Designing a minibinder against the SynChlorMet cassette protein ScmC

The target is ScmC, a SynChlorMet cassette protein from Victivallales, and the sequence used here may represent just one domain. The binding site runs along a helical stretch near its N-terminus and spreads onto neighboring strands and loops.

Target sequence: MRREREKTGMPPPLCELSLLYREICRKLLFHDGMVFHASVVAVANRAYGFTAPSGTGKSTHAAQWRLKFDSAAVMVNDDKPLLRFVGGEFRAYGTPWCGKEGLQTPVSAPLRGIAVLERAAANRIERVSASAALPAILNQTLRPEGAEEMDRLLTLCDRLVRTVPLYRLSCLPNRAAADLAYETMRFGG

Starting binder, a helical minibinder of 66 residues: EKFSEFIKILSELNPKPSKQASAYLEQIFEILGDDFTEKELKLLPKSFTYIFQNSDLTKKFFEYLP

This is the structural model for those sequences.
């Protein structure tokens, strides 16, 4: 508690939750799971993830999916979903670590694809290779302090980029971006 | 054995977790099994209840989270 508070300046109740969060995330690595910085929406029991550095618009894009699909969309998580490799596939899970809007559900769905977002003047989406995506994927993980934990994280990230279709989504914050992303990602191309 | 202990600890928690917090504790137990310690089970609902029922604390938490 004191050491974490000294590093971050957090009030004591927040330090306690932050330490619990980190320990749970560490343990999850030994159960083929990692917390990942993304907004995740599910449609027809398929999860679609949108990741980017803070402020790039992942939550805004996910909101366009909710507007497009209304009650047919489930917001799985809006900040720190859990991605877990179970039964030969990745699943995205809702967690309480869901961003300031409180958008999450304690459900899971198979992970259909992940798009790395960037701002642009026109909407474009393209499939990207595992090697091209890996740095962006790694930048959105919670890095553990232990060597074994780090090895498990790297193994999970490698498996993620090899088994889940990855995209670059260059987009405006509009419905047309959600239309384009859905039509491309749903087919897995 | 660990499942029985989990249920006993849940029944004895103070403050009592919300329905949503209980669902997350159950999910965490299903994933971690024996790695989910009694100490963590007792502390996590307290933290969820205290922080996530207060919008100012929730906002501050996400400002500090890496």
């Amino acid at each position: 508690m004191r050491r974490e508070r000294e590093k971050t300046g957090m009030p004591p109740p927040l330090c306690e939750l932050s330490l619990l969060y980190r320990e749970i995330c560490r343990k999850l690595l030994f159960h083929d799971g990692m917390v990942f910085h993304a907004s995740v929406v599910a449609v027809a029991n398929r999860a679609y993830g949108f990741t980017a550095p803070s402020g790039t618009g992942k939550s805004t894009h996910a909101a366009q999916w909710r507007l497009k699909f209304d009650s047919a969309a489930v917001m799985v998580n809006d900040d720190k979903p859990l991605l877990r490799f179970v039964g030969g596939e990745f699943r995205a899970y809702g967690t309480p670590w869901c961003g300031k809007e409180g958008l999450q559900t304690p459900v899971s769905a198979p992970l259909r694809g992940i798009a790395v977002l960037e701002r642009a003047a026109a909407n474009r989406i393209e499939r990207v290779s595992a090697s091209a995506a890996l740095p962006a994927i790694l930048n959105q993980t919670l890095r553990p302090e232990g060597a074994e934990e780090m090895d498990r994280l790297l193994t999970l990230c490698d498996r993620l980029v090899r088994t889940v279709p990855l995209y670059r989504l260059s987009c405006l914050p509009n419905r047309a971006a959600a239309d384009l992303a859905y039509e491309t990602m749903r087919f897995g191309g | 054995e660990k499942f029985s202990e989990f249920i006993k600890i849940l029944s004895e928690l103070n403050p009592k977790p919300s329905k949503q917090a209980s669902a997350y504790l159950e999910q965490i137990f299903e994933i971690l099994g024996d790695d989910f310690t009694e100490k963590e089970l007792k502390l996590l609902p307290k933290s969820f209840t205290y922080i996530f029922q207060n919008s100012d604390l929730t906002k501050k938490f996400f400002e500090y989270l890496p």

None of these binders has been made or assayed, so every structure and binding effect described is a computed one. Each candidate is built on the template, meaning the best design so far, and is compared with it.

The first candidate is D35L, and the predicted effect is strongly negative. Binder Asp35, on helix 2, hydrogen bonds to target His31 through its side chain and to target Lys27 through its backbone. The variant cannot be placed reliably on the target, so its contacts are unknown. Leucine keeps the backbone but has no polar tip, which suggests that the bond to His31 matters.

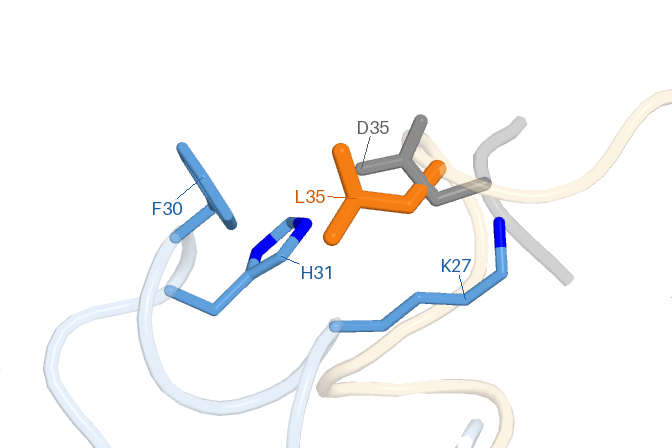
D35L beside target Lys27, Phe30 and His31, with the old side chain in gray, the new one in orange and target residues in blue. In every panel, a dashed line is a polar contact in that particular model; the text follows the consensus of the predictions, so the two can differ.

With E40Y, the modelled interaction gets much weaker. Binder Glu40, on helix 3, forms a salt bridge with target Lys27 while lying near the like-charged target Glu23. Tyrosine would remove that repulsion but also the salt bridge. No dependable binding mode emerges, so the trade appears to be a poor one.

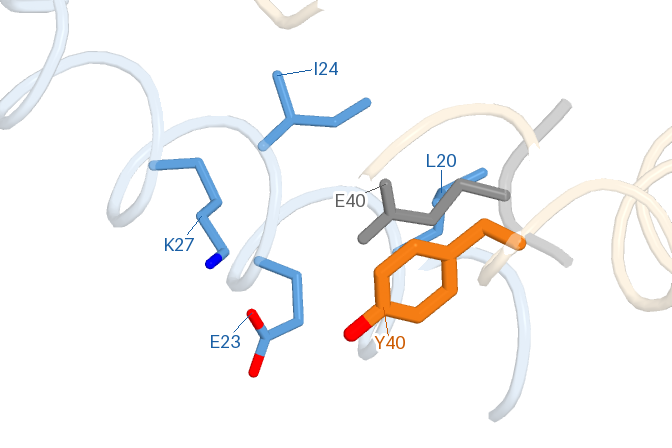
E40Y with target Leu20, Glu23, Ile24 and Lys27.

E40D also has a large negative predicted effect, and again the binder's placement is uncertain. Aspartate keeps the charge but is one methylene shorter. It may fail to reach target Lys27, and it is also less comfortable in a helix than glutamate.

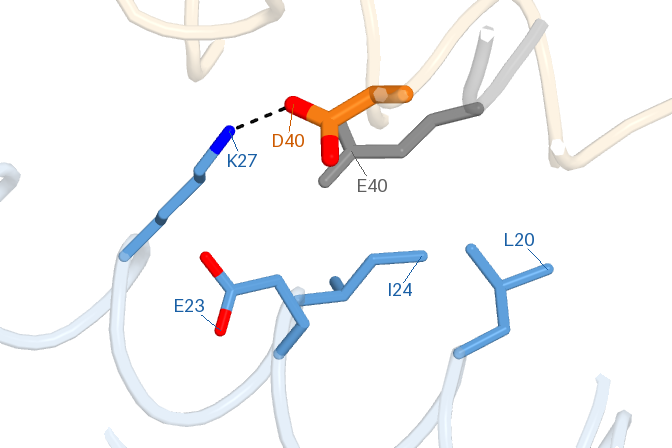
E40D near target Glu23 and Lys27.

Next comes L32N, which makes the modelled interaction far weaker. Binder Leu32, on helix 2, rests against target Lys27, Leu28 and His31. The variant gives no trustworthy complex, but a small amide is plausibly a poor replacement for a leucine that covers nonpolar surface.

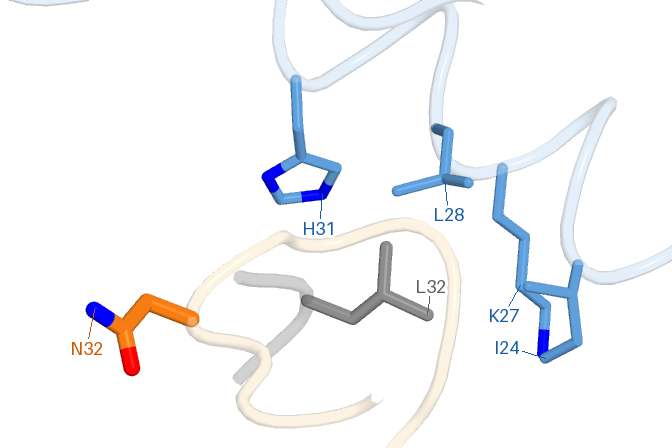
L32N, laid onto the earlier design's pose, with target Ile24, Lys27, Leu28 and His31.

For L32Y the predicted effect is sharply negative as well, with no settled position for the binder. Tyrosine offers plenty of nonpolar surface, so that alone seems insufficient. Its broad, rigid ring may not fit where leucine meets target Leu28 and His31.

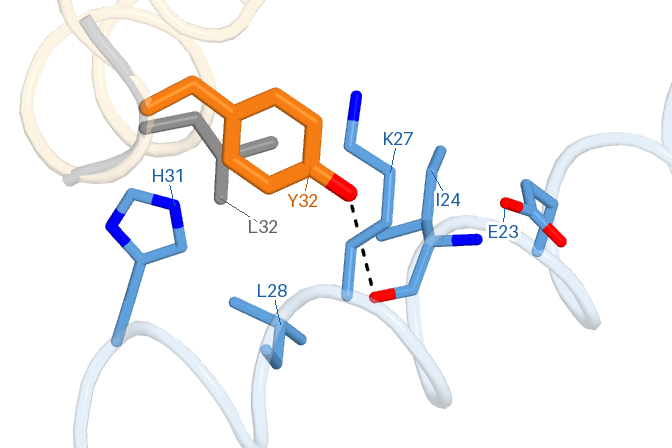
L32Y among target Ile24, Lys27, Leu28 and His31.

L32R weakens the modelled interaction greatly and leaves the complex ill defined. Arginine would bring positive charge next to target Lys27 and onto a partly hydrophobic patch. Taken together, these substitutions suggest that binder position 32 needs both the nonpolar character and the size of leucine.

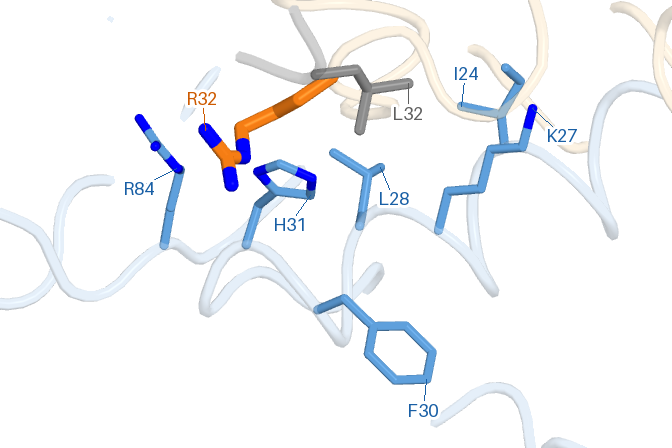
L32R, laid onto the earlier design's pose, with target Lys27, Leu28, His31 and Arg84.

The combination L32I/F52R/F61Q has a heavily negative predicted effect. In the template, binder Phe52 on helix 3 only grazes target Pro96, while binder Phe61 on helix 4 lies across target Leu14, Leu17, Ser18 and Trp97. Glutamine would give up that aromatic packing, and isoleucine alters the shape at an already sensitive position. With no reliable model of the complex and three simultaneous substitutions, the loss cannot be assigned to any one of them.

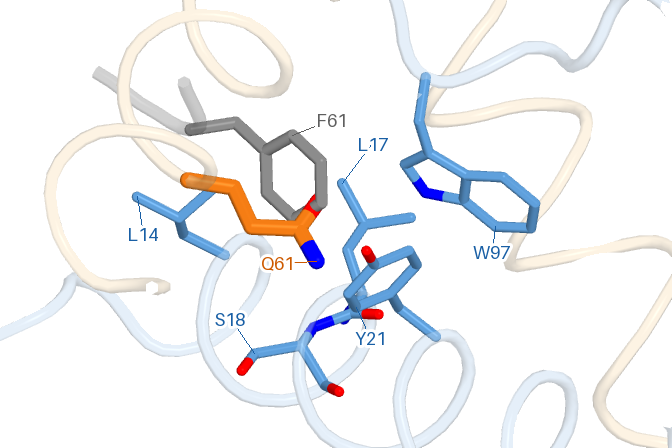
F61Q with target Leu14, Leu17, Ser18, Tyr21 and Trp97.

Under Q20H the modelled interaction gets much weaker, and the binder finds no convincing placement. Binder Gln20, on helix 2, makes only glancing contact with target Gln104, which does not explain so large a drop.

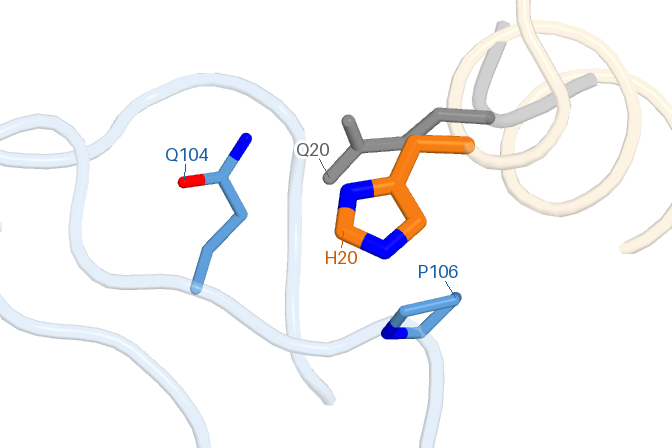
Q20H beside target Gln104 and Pro106.

E40R returns to helix 3, and its predicted effect is strongly negative, again without a dependable complex. Arginine could pair with target Glu23, but it would replace the attraction to target Lys27 with repulsion. Since tyrosine, aspartate and arginine all fare badly, binder position 40 seems to need both the charge and the reach of glutamate. So many different substitutions unsettle the starting design, though, that it may simply be marginal, and these chemical readings are tentative.

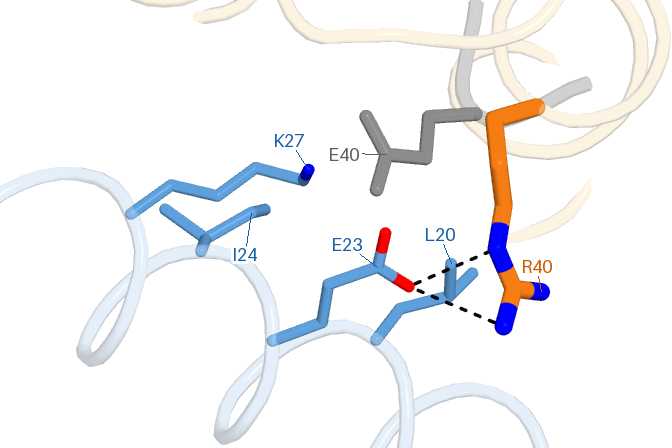
E40R near target Glu23 and Lys27.

With F62L, the modelled interaction gets stronger. Binder Phe62, on helix 4, touches target Asp79, Trp97, Cys98 and Gly99, whereas leucine keeps only Trp97. Elsewhere, binder Tyr24 gains a hydrogen bond to the backbone of target Thr105, binder Ile28 meets target Ile24, and binder Leu43 meets target Glu16. Binder Ile51 leaves target Leu14 and Leu17, and binder Phe61 leaves target Trp97. The smaller side chain probably lets the whole binder settle differently, which outweighs the local losses. This candidate becomes the template.

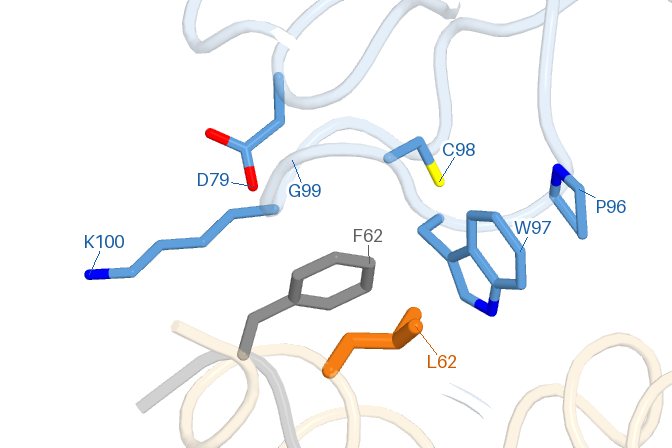
F62L with target Asp79, Trp97, Cys98 and Gly99.

S47N has a positive predicted effect. In the template, binder Ser47 on helix 3 hardly reaches target Leu17 and Leu20. Asparagine sits against both and hydrogen bonds to target Glu16, while the adjacent binder Lys46 gains a salt bridge to the same glutamate. A slightly longer polar side chain seems well suited to this boundary between leucines and an acid. The substitution is carried forward.

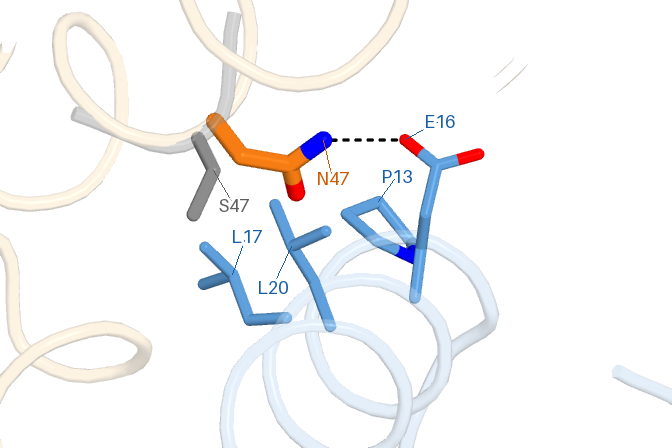
S47N with target Pro13, Glu16, Leu17 and Leu20.

After P66A, the modelled interaction is far weaker. Binder Pro66, the C-terminal residue, nestles against target Tyr21 and Leu142 and makes a backbone hydrogen bond to Tyr21. Alanine loses all of this and merely brushes target Lys80. Binder Phe36 also loses touch with target Lys27, and new hydrogen bonds from binder Tyr24 to target Thr95 and Gln104 do not compensate. The proline ring likely both supplies packing and holds the tail in place, so it stays in the template.

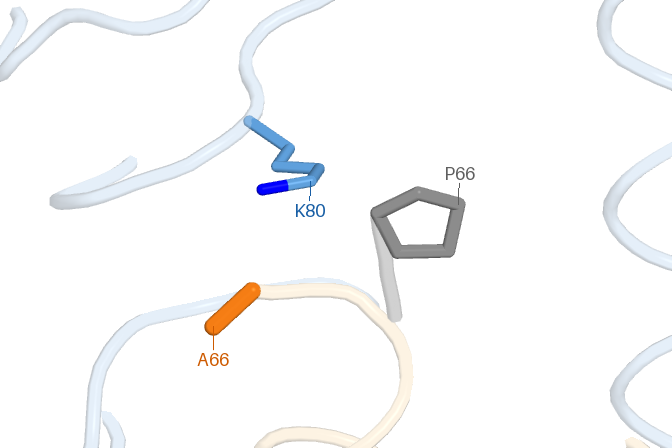
P66A near target Lys80, with the old binder laid onto the new pose.

For I51L/L57E/K59R, the predicted effect is positive. On helix 3, binder Leu51 keeps the contact that isoleucine had with target Pro96 and adds Leu17. On helix 4, Glu57 gives up most of leucine's contact with target Pro11 and Leu14, while position 59 has no persistent partner as either lysine or arginine. Farther away, binder Leu32 and Phe36 gain target Ile24 and binder Asp35 leans on target Lys27, although binder Leu44 leaves target Leu20. Better bridging by Leu51 is a plausible contributor, but its effect is not isolated. All three substitutions enter the template.

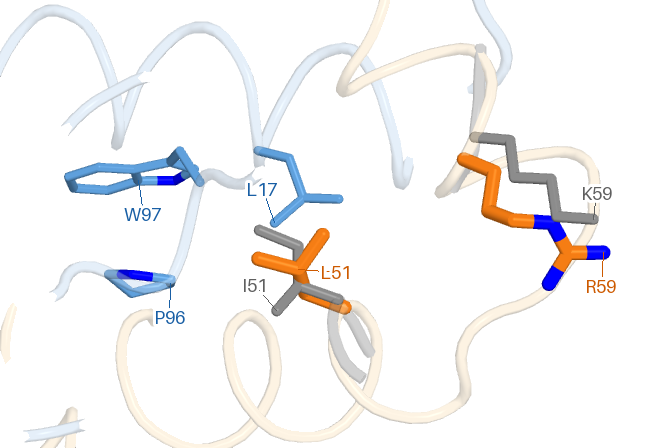
I51L and K59R, with target Leu17, Pro96 and Trp97.

N47R/Y50M/F52Y, all on binder helix 3, makes the modelled interaction much weaker. Arg47 forms a salt bridge with target Glu16, but binder Lys46 loses its own, perhaps through competition. Met50 keeps target Pro13 and exchanges Leu17 for Leu14, and Tyr52 keeps target Pro96 but loses Gln104. Binder Gln20 and Tyr24 gain hydrogen bonds to the target loops, while binder Asp35 and Phe36 lose packing against target Lys27 and Ile24, respectively. The new polar contacts apparently do not offset the losses, though no single substitution can be blamed. The template is unchanged.

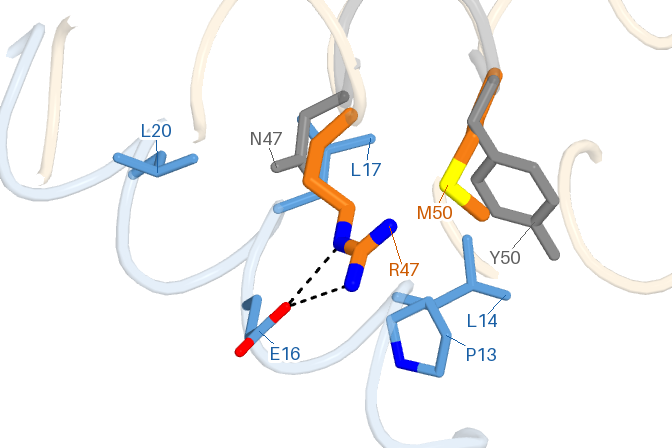
N47R and Y50M with target Pro13, Leu14, Glu16, Leu17 and Leu20.

The predicted effect of K16E/L43F/L51I is negative. Binder position 16, in a loop, has no lasting target contact with either charge. Phe43 only skims target Glu16 and Leu20, where leucine sat firmly against Leu20, and Ile51 keeps target Leu17 but loses Pro96. Binder Asp35, Asn47 and Phe48 pick up contacts, but packing is lost between binder Leu32 and target Ile24, binder Asp35 and target Lys27, and binder Leu65 and target Lys80. The result fits a preference for leucine at 43 and 51 without establishing either, and the substitutions are dropped.

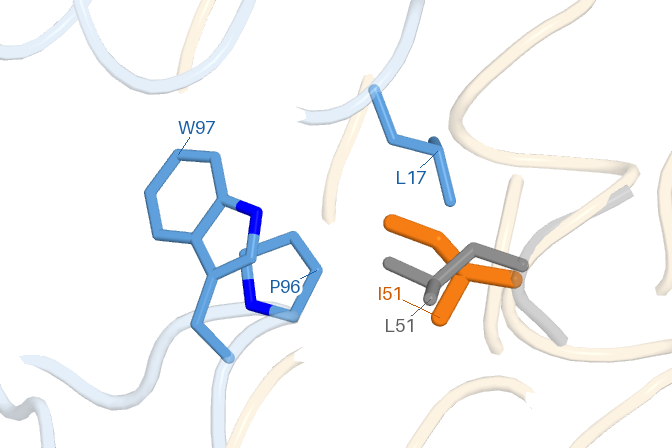
L51I with target Leu17, Pro96 and Trp97.

The best design overall therefore carries S47N/I51L/L57E/K59R/F62L. Its interface is modelled with confidence, and its predicted binding is far stronger than that of the starting binder.

Final sequence: EKFSEFIKILSELNPKPSKQASAYLEQIFEILGDDFTEKELKLLPKNFTYLFQNSDETRKFLEYLP

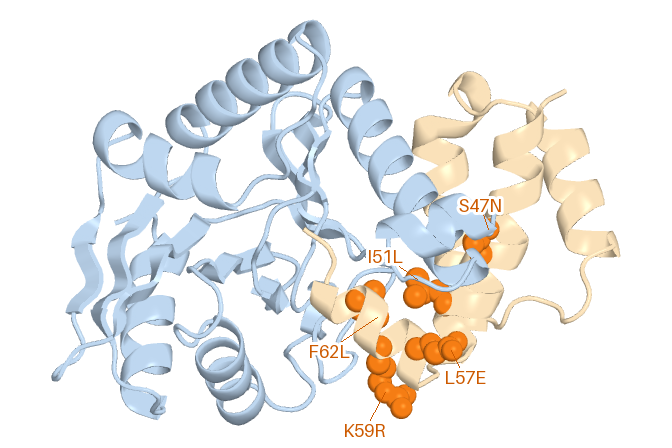
The whole final complex, with the target in pale blue, the binder in pale orange and the side chains that differ from the start as orange spheres.

For this target, the predictions favor a nonpolar face with well-placed polar partners at its edges. On binder helix 2, they favor Leu32 against target Ile24, Lys27, Leu28 and His31, and Asp35 bonded to target His31. Binder Tyr24, Gln27 and Ile31 also engage the target loops and strands, although they were never varied. On helix 3, the preferred residues are a full-length acid at 40 for target Lys27 and an asparagine at 47 which, together with Lys46, engages target Glu16. Leucine at 51, spanning target Leu17 and Pro96, is supported less directly. Toward the C-terminus, the best model keeps Phe61 over target Leu14 and Leu17, the smaller Leu62 against target Trp97, and Pro66 against target Tyr21 and Leu142.

The predictions disfavor polar or bulky residues at binder position 32, leucine at 35, a shortened, neutral or positive side chain at 40, alanine at 66 and, for unclear reasons, histidine at 20. They also caution against choosing a side chain just because it touches more of the target, since the fit of the whole binder appears to matter more.